Nanobody mutants against ferrous iron transport protein A

The target is ferrous iron transport protein A from Gammaproteobacteria.

Target sequence: MSQSMLSATMSTARQSATCRYPLCDCTPGQACRLVSIDGNRALINRLMGLGVRIGAEIRVVQQRGQDVVITSTGNRIALGGVIARHLQVESLT

Starting nanobody, numbered sequentially along the chain rather than by an antibody scheme: EVQLVESGGGLVQPGGSLRLSCTTSTSVSSLVITGWYRQAPGKQRELVASIFSDGGTHYADSMKGRFTISRDNARNTVFLEMNNLTTEDTAVYYCNALLRRADGFFDPYWGQGTQVTVSS

Folding the sequences together gives this model.
Amino acid sequence: MSQSMLSATMSTARQSATCRYPLCDCTPGQACRLVSIDGNRALINRLMGLGVRIGAEIRVVQQRGQDVVITSTGNRIALGGVIARHLQVESLT
Amino acid sequence: EVQLVESGGGLVQPGGSLRLSCTTSTSVSSLVITGWYRQAPGKQRELVASIFSDGGTHYADSMKGRFTISRDNARNTVFLEMNNLTTEDTAVYYCNALLRRADGFFDPYWGQGTQVTVSS
């Protein structure tokens, strides 16, 4: 099922479907997927250089206030709240 | 550039204790997240404990109750107190620090590691 088809279907039915939320609201230990980055190209490129790209599976390891430490395949990346609030994720369950 | 120097490793008997120190070349209060990782032979590096600049701590589940992370801002030092050690704790222990940039990203820094060996 294509991403755009799935998204459109879920938007129409969600009042019952996919929930997107900021990375800082992801439950520690829960697997999430990065679905969008709300920011300019410089921000997106910097995140991609750290291995944080749209479609990536992310787990929150630590969280303190709005600061988060995430991991993907053993890479640990810390993001301040001013960055983390621009990352939209969805649960992988 | 931030420099991290670990010390306090060594040989200890099972059930024993060690205190690791990590001295930083910059103020510990400007290092948002400081922590300890370890790597046993043939295994991947794993988090042991971390401490935020505001004092918040985090421990890997396998370390709960046995290890304590703390810091001394005046000496720019972060400590790991390790108690009730077993042979499974044998590893090289690395200090790690994350320095917050003005843009909200963090720069990681690593020490060279200190060997901890738990053996009868």

All structures and effects on binding here are a prediction model's best guesses, and none has been measured.

1. The p.Phe106Ile, p.Asp107Val mutant should bind the target far less tightly than the starting design. Binder Phe106, in CDR3, rests against target Ala78 and Leu79, while the neighbouring Asp107 has no stable partner. The mutant cannot be placed reliably, so its contacts are unknown. A branched isoleucine may cover this stretch of target strand less well than a flat ring, but the two mutations are not separated. The starting design remains the current lead.

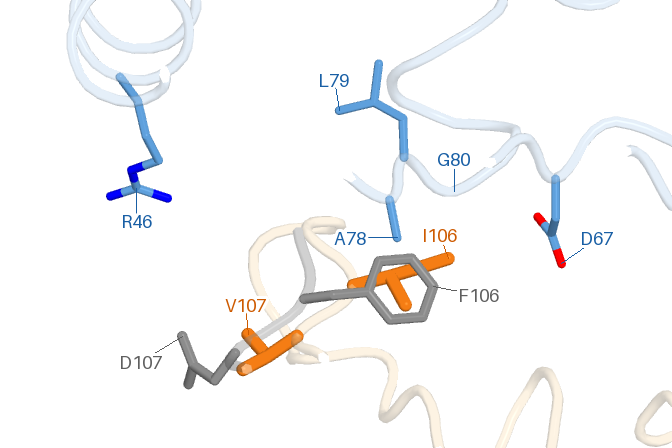
Mutations p.Phe106Ile and p.Asp107Val with target Arg46, Asp67, Ala78 and Leu79; old side chains are gray, new ones orange and target residues blue. The close-ups each come from a single predicted structure, whose polar contacts are dashed; the text counts only contacts that most of the models share.

2. The interaction between the target and the p.Asp54Gly, p.Ala102Pro mutant is predicted to benefit. In CDR2, binder Asp54 forms a salt bridge with target Arg64, which the new glycine only grazes. CDR3 position 102 makes no lasting contact before or after, but binder Asp103 gains a salt bridge with target Arg46. Proline may stiffen the loop and orient that aspartate, although either mutation could be responsible. Both are carried forward in the current lead.

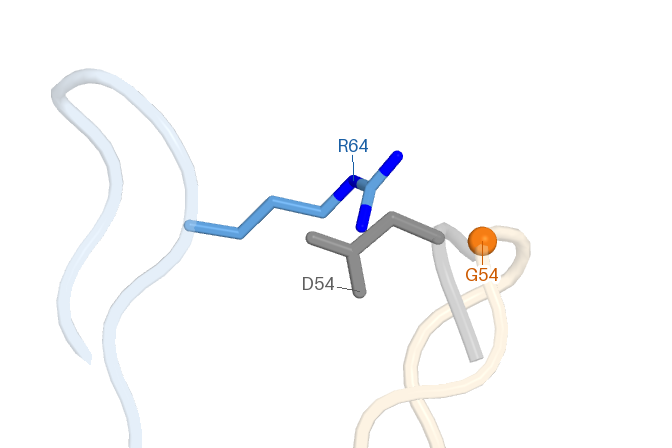
Mutation p.Asp54Gly beside target Arg64, with the old binder laid onto the new pose.

3. Against the target, the p.Ser50Tyr, p.Arg100Tyr, p.Asp103Gln, p.Phe106Tyr mutant is predicted to perform far worse than the current lead. Binder Ser50 hydrogen-bonds to target Gln62 and Arg76, and binder Arg100 and Asp103 pair with target Asp67 and Arg46, respectively. The mutant removes both charges, enlarges the small CDR2 serine and adds a hydroxyl to the ring over target Ala78. No dependable pose emerges; lost charge pairing and crowding are both plausible causes.

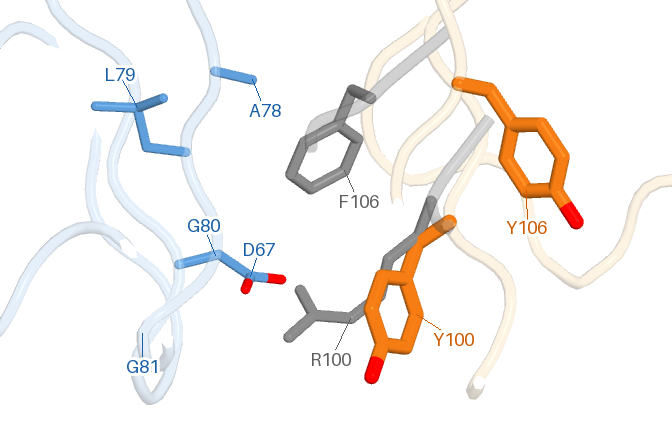
Mutations p.Phe106Tyr and p.Arg100Tyr laid onto the earlier pose, with target Asp67, Ala78 and Leu79.

4. The expected outcome of p.Val32Ile, p.Phe52Arg, p.His58Asn and p.Phe106Arg is a large loss of binding. Binder Val32, in CDR1, only brushes target Asp67. In CDR2, Phe52 lies against target Gln62, Gln63, Arg64 and Val69, and His58 against target Val61 and Gln62. Together with Phe106, these rings give way to polar or positive side chains, which may suit an arginine-rich surface poorly. The mutant's position on the target is unresolved.

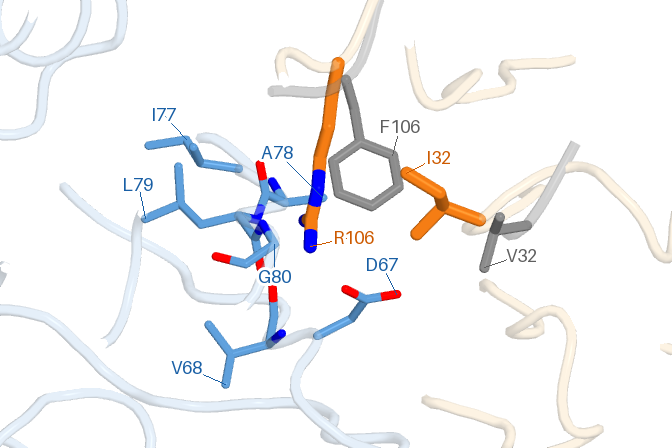
Mutations p.Phe106Arg and p.Val32Ile laid onto the earlier pose, with target Asp67, Ala78 and Leu79.

5. The p.Ile33Glu, p.Asp103Ile mutant should bind much more weakly than the current lead. Binder Ile33, in CDR1, lightly touches target Val69 and Ala78, where a glutamate would bring charge near nonpolar groups. Isoleucine at binder position 103 cannot keep the salt bridge to target Arg46. Either could be costly, and there is no trustworthy complex to inspect.

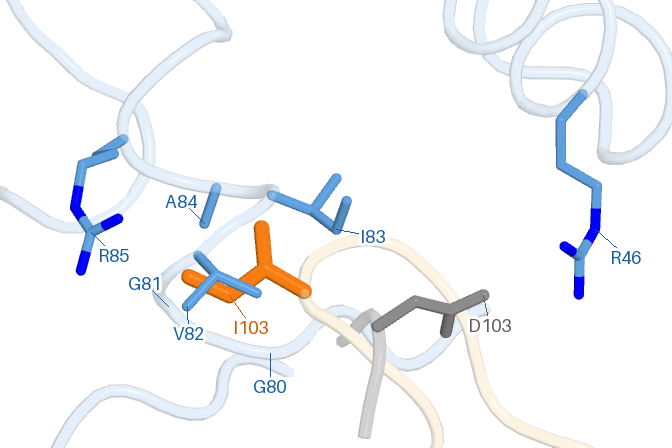
Mutation p.Asp103Ile laid onto the earlier pose, with target Arg46 and Gly80 through Arg85.

6. The interaction between the target and the p.Ser50Leu, p.Phe52Trp, p.Thr57Val, p.Phe105Pro mutant is predicted to suffer badly. Binder Phe105, in CDR3, nestles among target Leu43, Arg46, Leu47, Leu50, Leu79 and Ile83, a largely hydrophobic patch formed mostly by helices. Proline lacks the reach of that ring and constrains the backbone. This is a likely cause, but CDR2 also loses the Ser50 hydrogen bonds, gains bulk at 52 and changes Thr57, which skims target Gln62. The mutant finds no convincing placement.

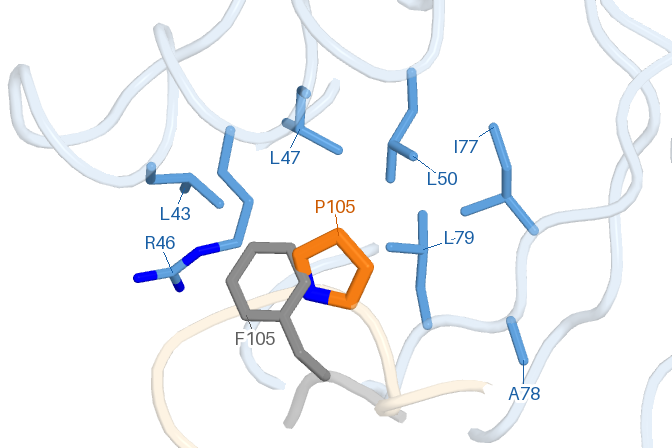
Mutation p.Phe105Pro with target Leu43, Arg46, Leu47, Leu50 and Leu79.

7. Against the target, the p.Phe52Arg, p.His58Asn mutant is computed to perform far worse than the current lead. These mutations from mutant 4 are enough by themselves to leave the pose undefined. Both remove rings from the target strand around Gln62, and the new arginine may be repelled by target Arg64. Their individual costs remain unknown.

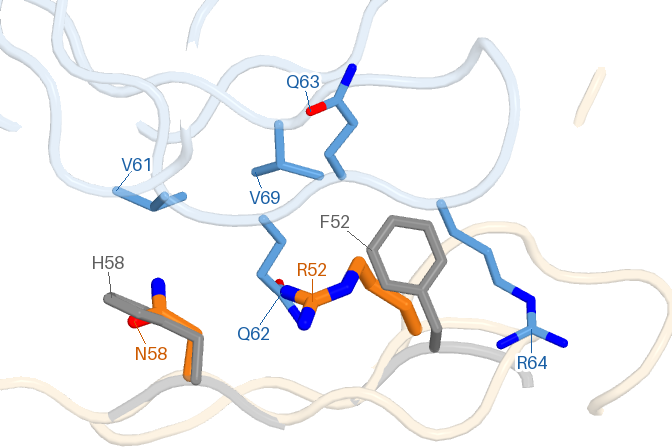
Mutations p.Phe52Arg and p.His58Asn laid onto the earlier pose, with target Val61, Gln62 and Arg64.

8. The predicted outcome of p.Ile51Val, p.Phe52Glu, p.Gly54Ala and p.Arg101Ala is a steep loss of binding. On charge alone this is surprising: binder Arg101 sits near the like-charged target Arg46, and a glutamate at 52 could pair with target Arg64. Yet no reliable complex results. Binder Ile51 and Gly54 make only glancing contacts, so the lost Phe52 packing may outweigh any electrostatic relief in this setting.

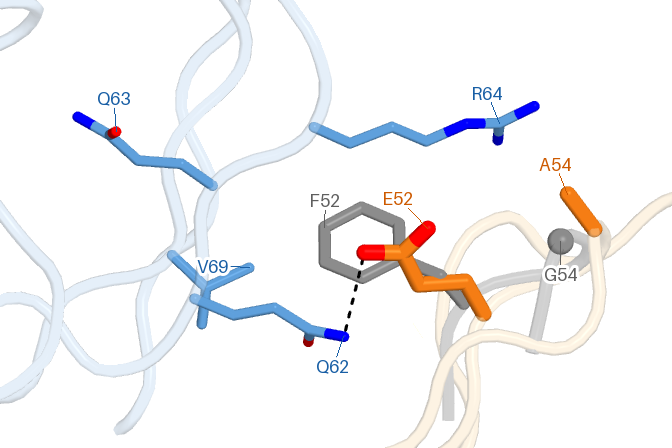
Mutations p.Phe52Glu and p.Gly54Ala with target Gln62, Gln63, Arg64 and Val69.

9. The p.Ser50Lys, p.Phe52Asn, p.Gly54Thr, p.Asp103Gly mutant should bind far less tightly than the current lead. Lysine puts a long, positive side chain where binder Ser50 hydrogen-bonds to target Arg76. The Phe52 ring and the Asp103 charge facing target Arg46 also go, and threonine adds bulk near target Arg64. The new contacts cannot be modelled with confidence, and any of these changes could contribute.

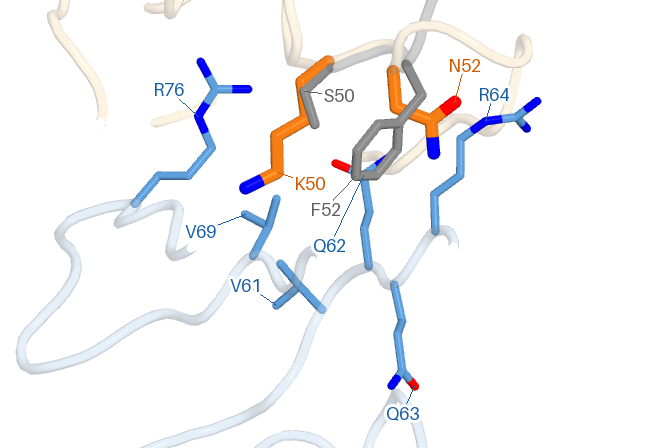
Mutations p.Phe52Asn and p.Ser50Lys laid onto the earlier pose, with target Gln62, Arg64 and Arg76.

10. The interaction between the target and the p.His58Tyr mutant is predicted to be essentially unaffected. Tyrosine leans on target Val61 and Gln62 just as histidine does, suggesting that either ring serves in this pose. The current lead keeps His58.

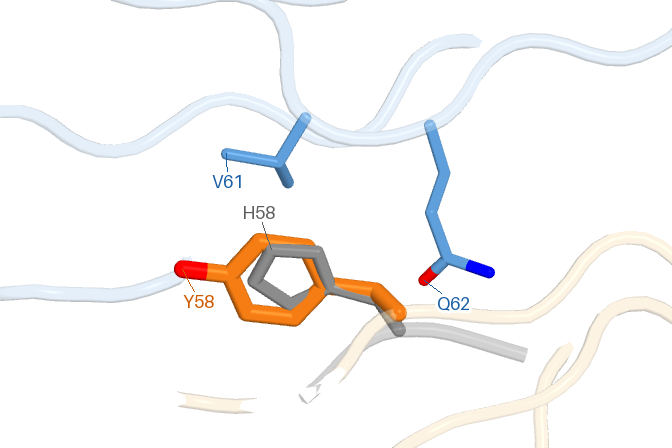
Mutation p.His58Tyr with target Val61 and Gln62.

11. Against the target, the p.Ser50Pro, p.Gly56Pro, p.Arg100Lys, p.Asp103Gly mutant is expected to perform much worse than the current lead. Binder Ser50 and the backbone of Gly56 both hydrogen-bond to target Gln62, and prolines could distort this part of CDR2. Lysine retains the charge that faces target Asp67, but glycine removes the partner of target Arg46. The mutant has no well-defined pose.

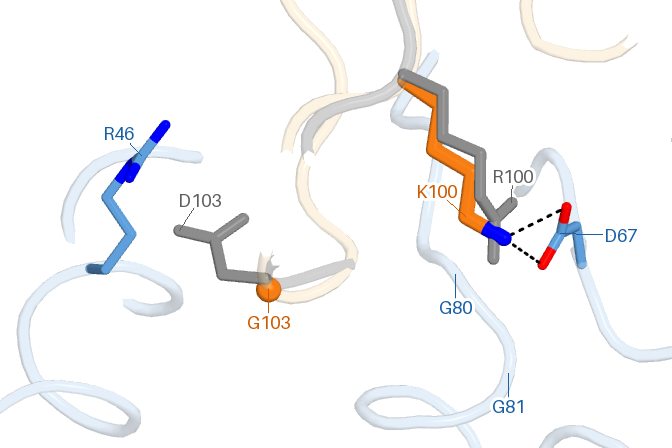
Mutations p.Asp103Gly and p.Arg100Lys with target Arg46, Asp67, Gly80 and Gly81.

12. The computed outcome of p.Asn96Tyr is a large loss of binding. Binder Asn96, at the base of CDR3, has no persistent target contact in the current lead, yet this single mutation leaves no credible complex. Lost contacts do not explain it. The bulky ring may disturb the loop or crowd nearby target Arg76.

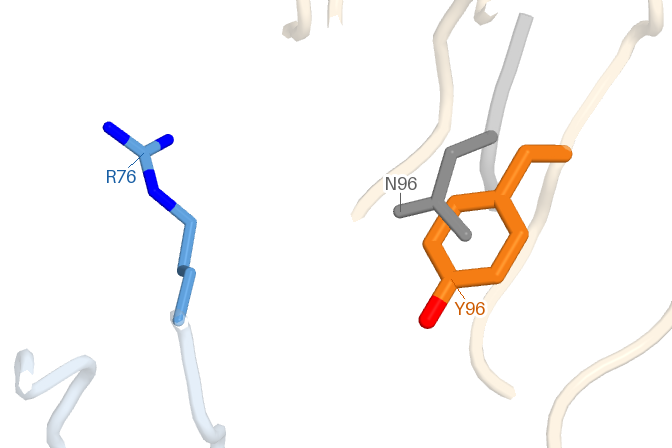
Mutation p.Asn96Tyr with target Arg76.

13. The p.Thr34Met mutant should bind the target more tightly than the current lead. Neither residue at this CDR1 position steadily touches the target, so the contacts offer no explanation. Methionine may fill space within the nanobody and support its loops. The mutation joins p.Asp54Gly and p.Ala102Pro in the current lead.

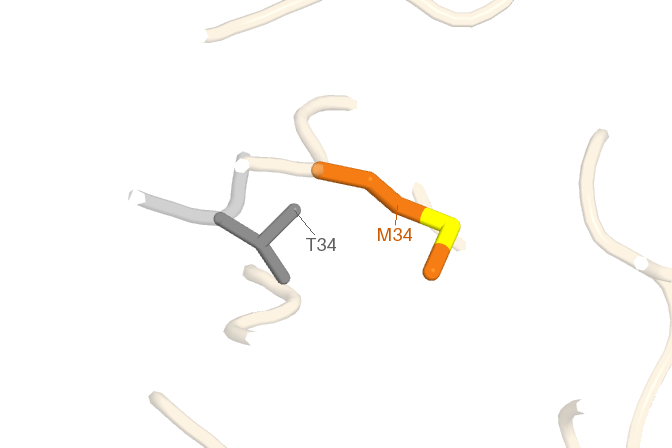
Mutation p.Thr34Met, with no target residue close enough to be drawn.

14. The interaction between the target and the p.Val32Tyr, p.Ile33Val, p.Phe52Pro, p.Leu98Asp mutant is predicted to benefit. In CDR3, Leu98 only grazes target Ala78, whereas Asp98 forms salt bridges with target Arg64 and Arg76. Binder Val33 now rests on target Arg64, while binder Tyr32 and Pro52 make no steady contact. The pose shifts: framework Leu47 of the binder moves from target Arg76 to Val61 and Gln62, binder Asn96 replaces Ser50 in hydrogen-bonding to that arginine, and binder Phe106 leaves target Gly80. The new charge pairing plausibly compensates for the missing Phe52 ring, though no mutant isolates it. All four mutations enter the current lead.

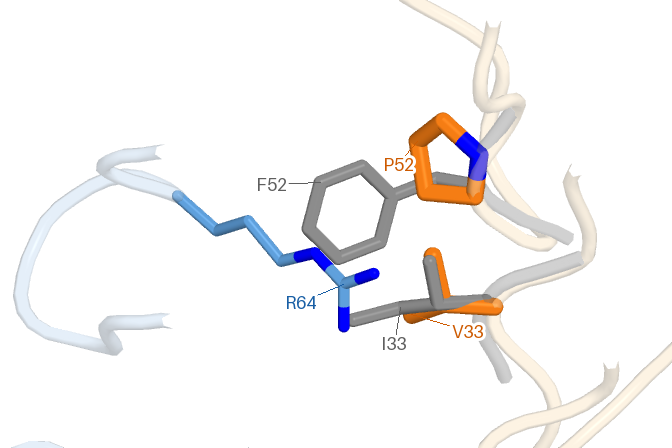
Mutations p.Phe52Pro and p.Ile33Val beside target Arg64, with the old binder laid onto the new pose.

15. Against the target, the p.His58Tyr mutant, made on this new background, is predicted to perform far worse than the current lead. Binder His58 lies on target Gln62, but the tyrosine settles on target Val61 and the pose moves. Binder Tyr32 picks up target Arg64 and Asp67, and binder Pro52 reaches target Gln62, while binder Val33 and Leu47 lose their recently gained packing. The mutation was neutral in mutant 10, so the newer arrangement apparently accommodates the larger ring less well.

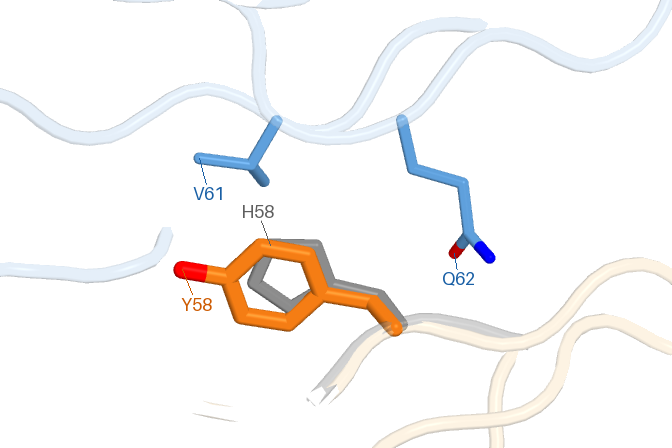
Mutation p.His58Tyr beside target Val61 and Gln62, with the old binder laid onto the new pose.

16. The expected outcome of p.Val28Ile, p.Met34Thr, p.His58Tyr and p.Pro108Glu is a large loss of binding. The contacts do not account for it. Binder positions 28 and 34 still lack stable partners, Tyr58 keeps the contact with target Gln62, and CDR3 Glu108 even forms a salt bridge with target Arg76, which proline hardly reached. Mutants 13 and 15 suggest that losing Met34 and introducing Tyr58 are the likelier causes.

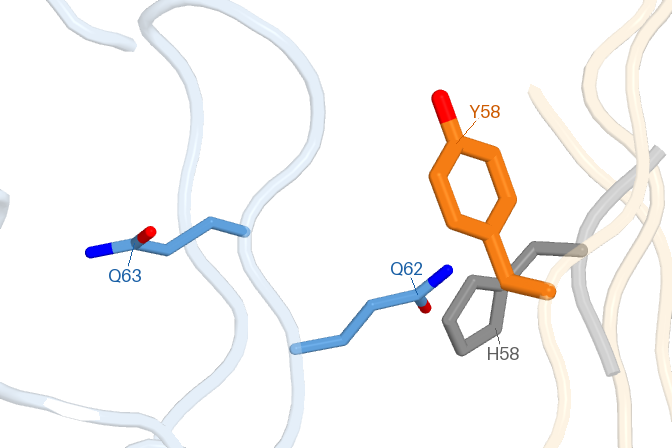
Mutation p.His58Tyr with target Gln62 and Gln63.

17. The p.Asp98His, p.Arg100Tyr, p.Asp103Tyr, p.Phe106Arg mutant should bind far more weakly than the current lead. It strips CDR3 of the charges that pair with target Arg64, Arg76, Asp67 and Arg46, and puts arginine in place of the ring lying on target Asp67, Ala78 and Leu79. No reliable placement is found, consistent with a combined loss of charge complementarity and packing.

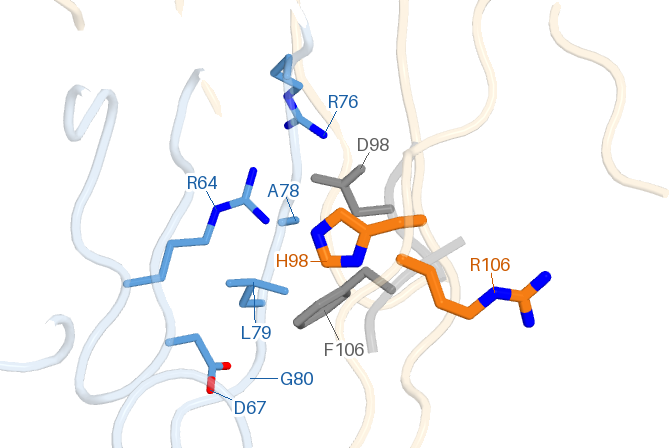
Mutations p.Phe106Arg and p.Asp98His laid onto the earlier pose, with target Arg64, Asp67, Arg76 and Ala78.

The best design overall is mutant 14, which carries p.Val32Tyr, p.Ile33Val, p.Thr34Met, p.Phe52Pro, p.Asp54Gly, p.Leu98Asp and p.Ala102Pro. It is predicted to bind far better than the starting design, with moderate confidence in the modelled interface.

Final sequence: EVQLVESGGGLVQPGGSLRLSCTTSTSVSSLYVMGWYRQAPGKQRELVASIPSGGGTHYADSMKGRFTISRDNARNTVFLEMNNLTTEDTAVYYCNADLRRPDGFFDPYWGQGTQVTVSS

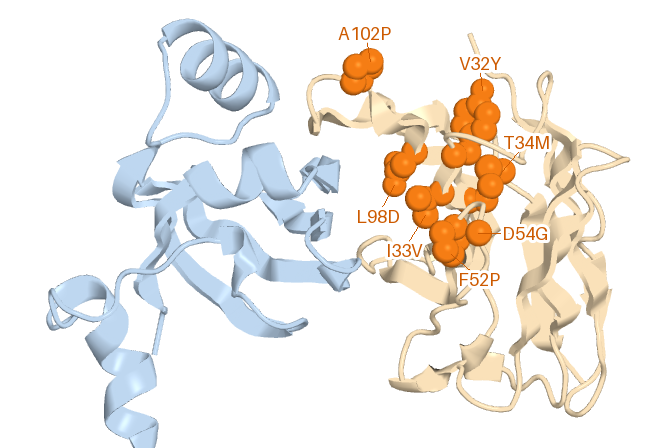
The whole final complex, with the target pale blue, the binder pale orange and side chains that differ from the start as orange spheres.

For this target, the predictions favor a CDR3 that combines aromatic packing with matched charges. Binder Phe105 covers the hydrophobic patch around target Leu43, Leu47, Leu50 and Ile83, binder Phe106 lies over target Ala78 and Leu79, and binder Gly104 hydrogen-bonds backbone to backbone with target Gly80. Around them, the favored binder has an acid at 98 for target Arg64 and Arg76, another at 103 for target Arg46, and arginine at 100 for target Asp67. These preferences rest on modelled contacts and combined mutations, so the worth of each residue alone is uncertain.

Along the target's strands, the predictions favor modestly sized binder residues: Ser50 and His58 at target Gln62, Leu47 at target Val61 and Gln62, Val33 at target Arg64, and Asn96 at target Arg76. Framework Tyr37 hydrogen-bonds to that last arginine, and framework Trp110 lies against it. Binder Met34 helps without any steady contact.

The predictions disfavor tyrosine at binder position 96, tyrosine at 58 in the final pose, and combinations that remove the CDR3 phenylalanines or salt bridges. Binder Phe52 is given up successfully only alongside mutations that supply new contacts, and an added salt bridge does not guarantee a gain. A substitution tolerated in one pose needs checking again once the pose moves.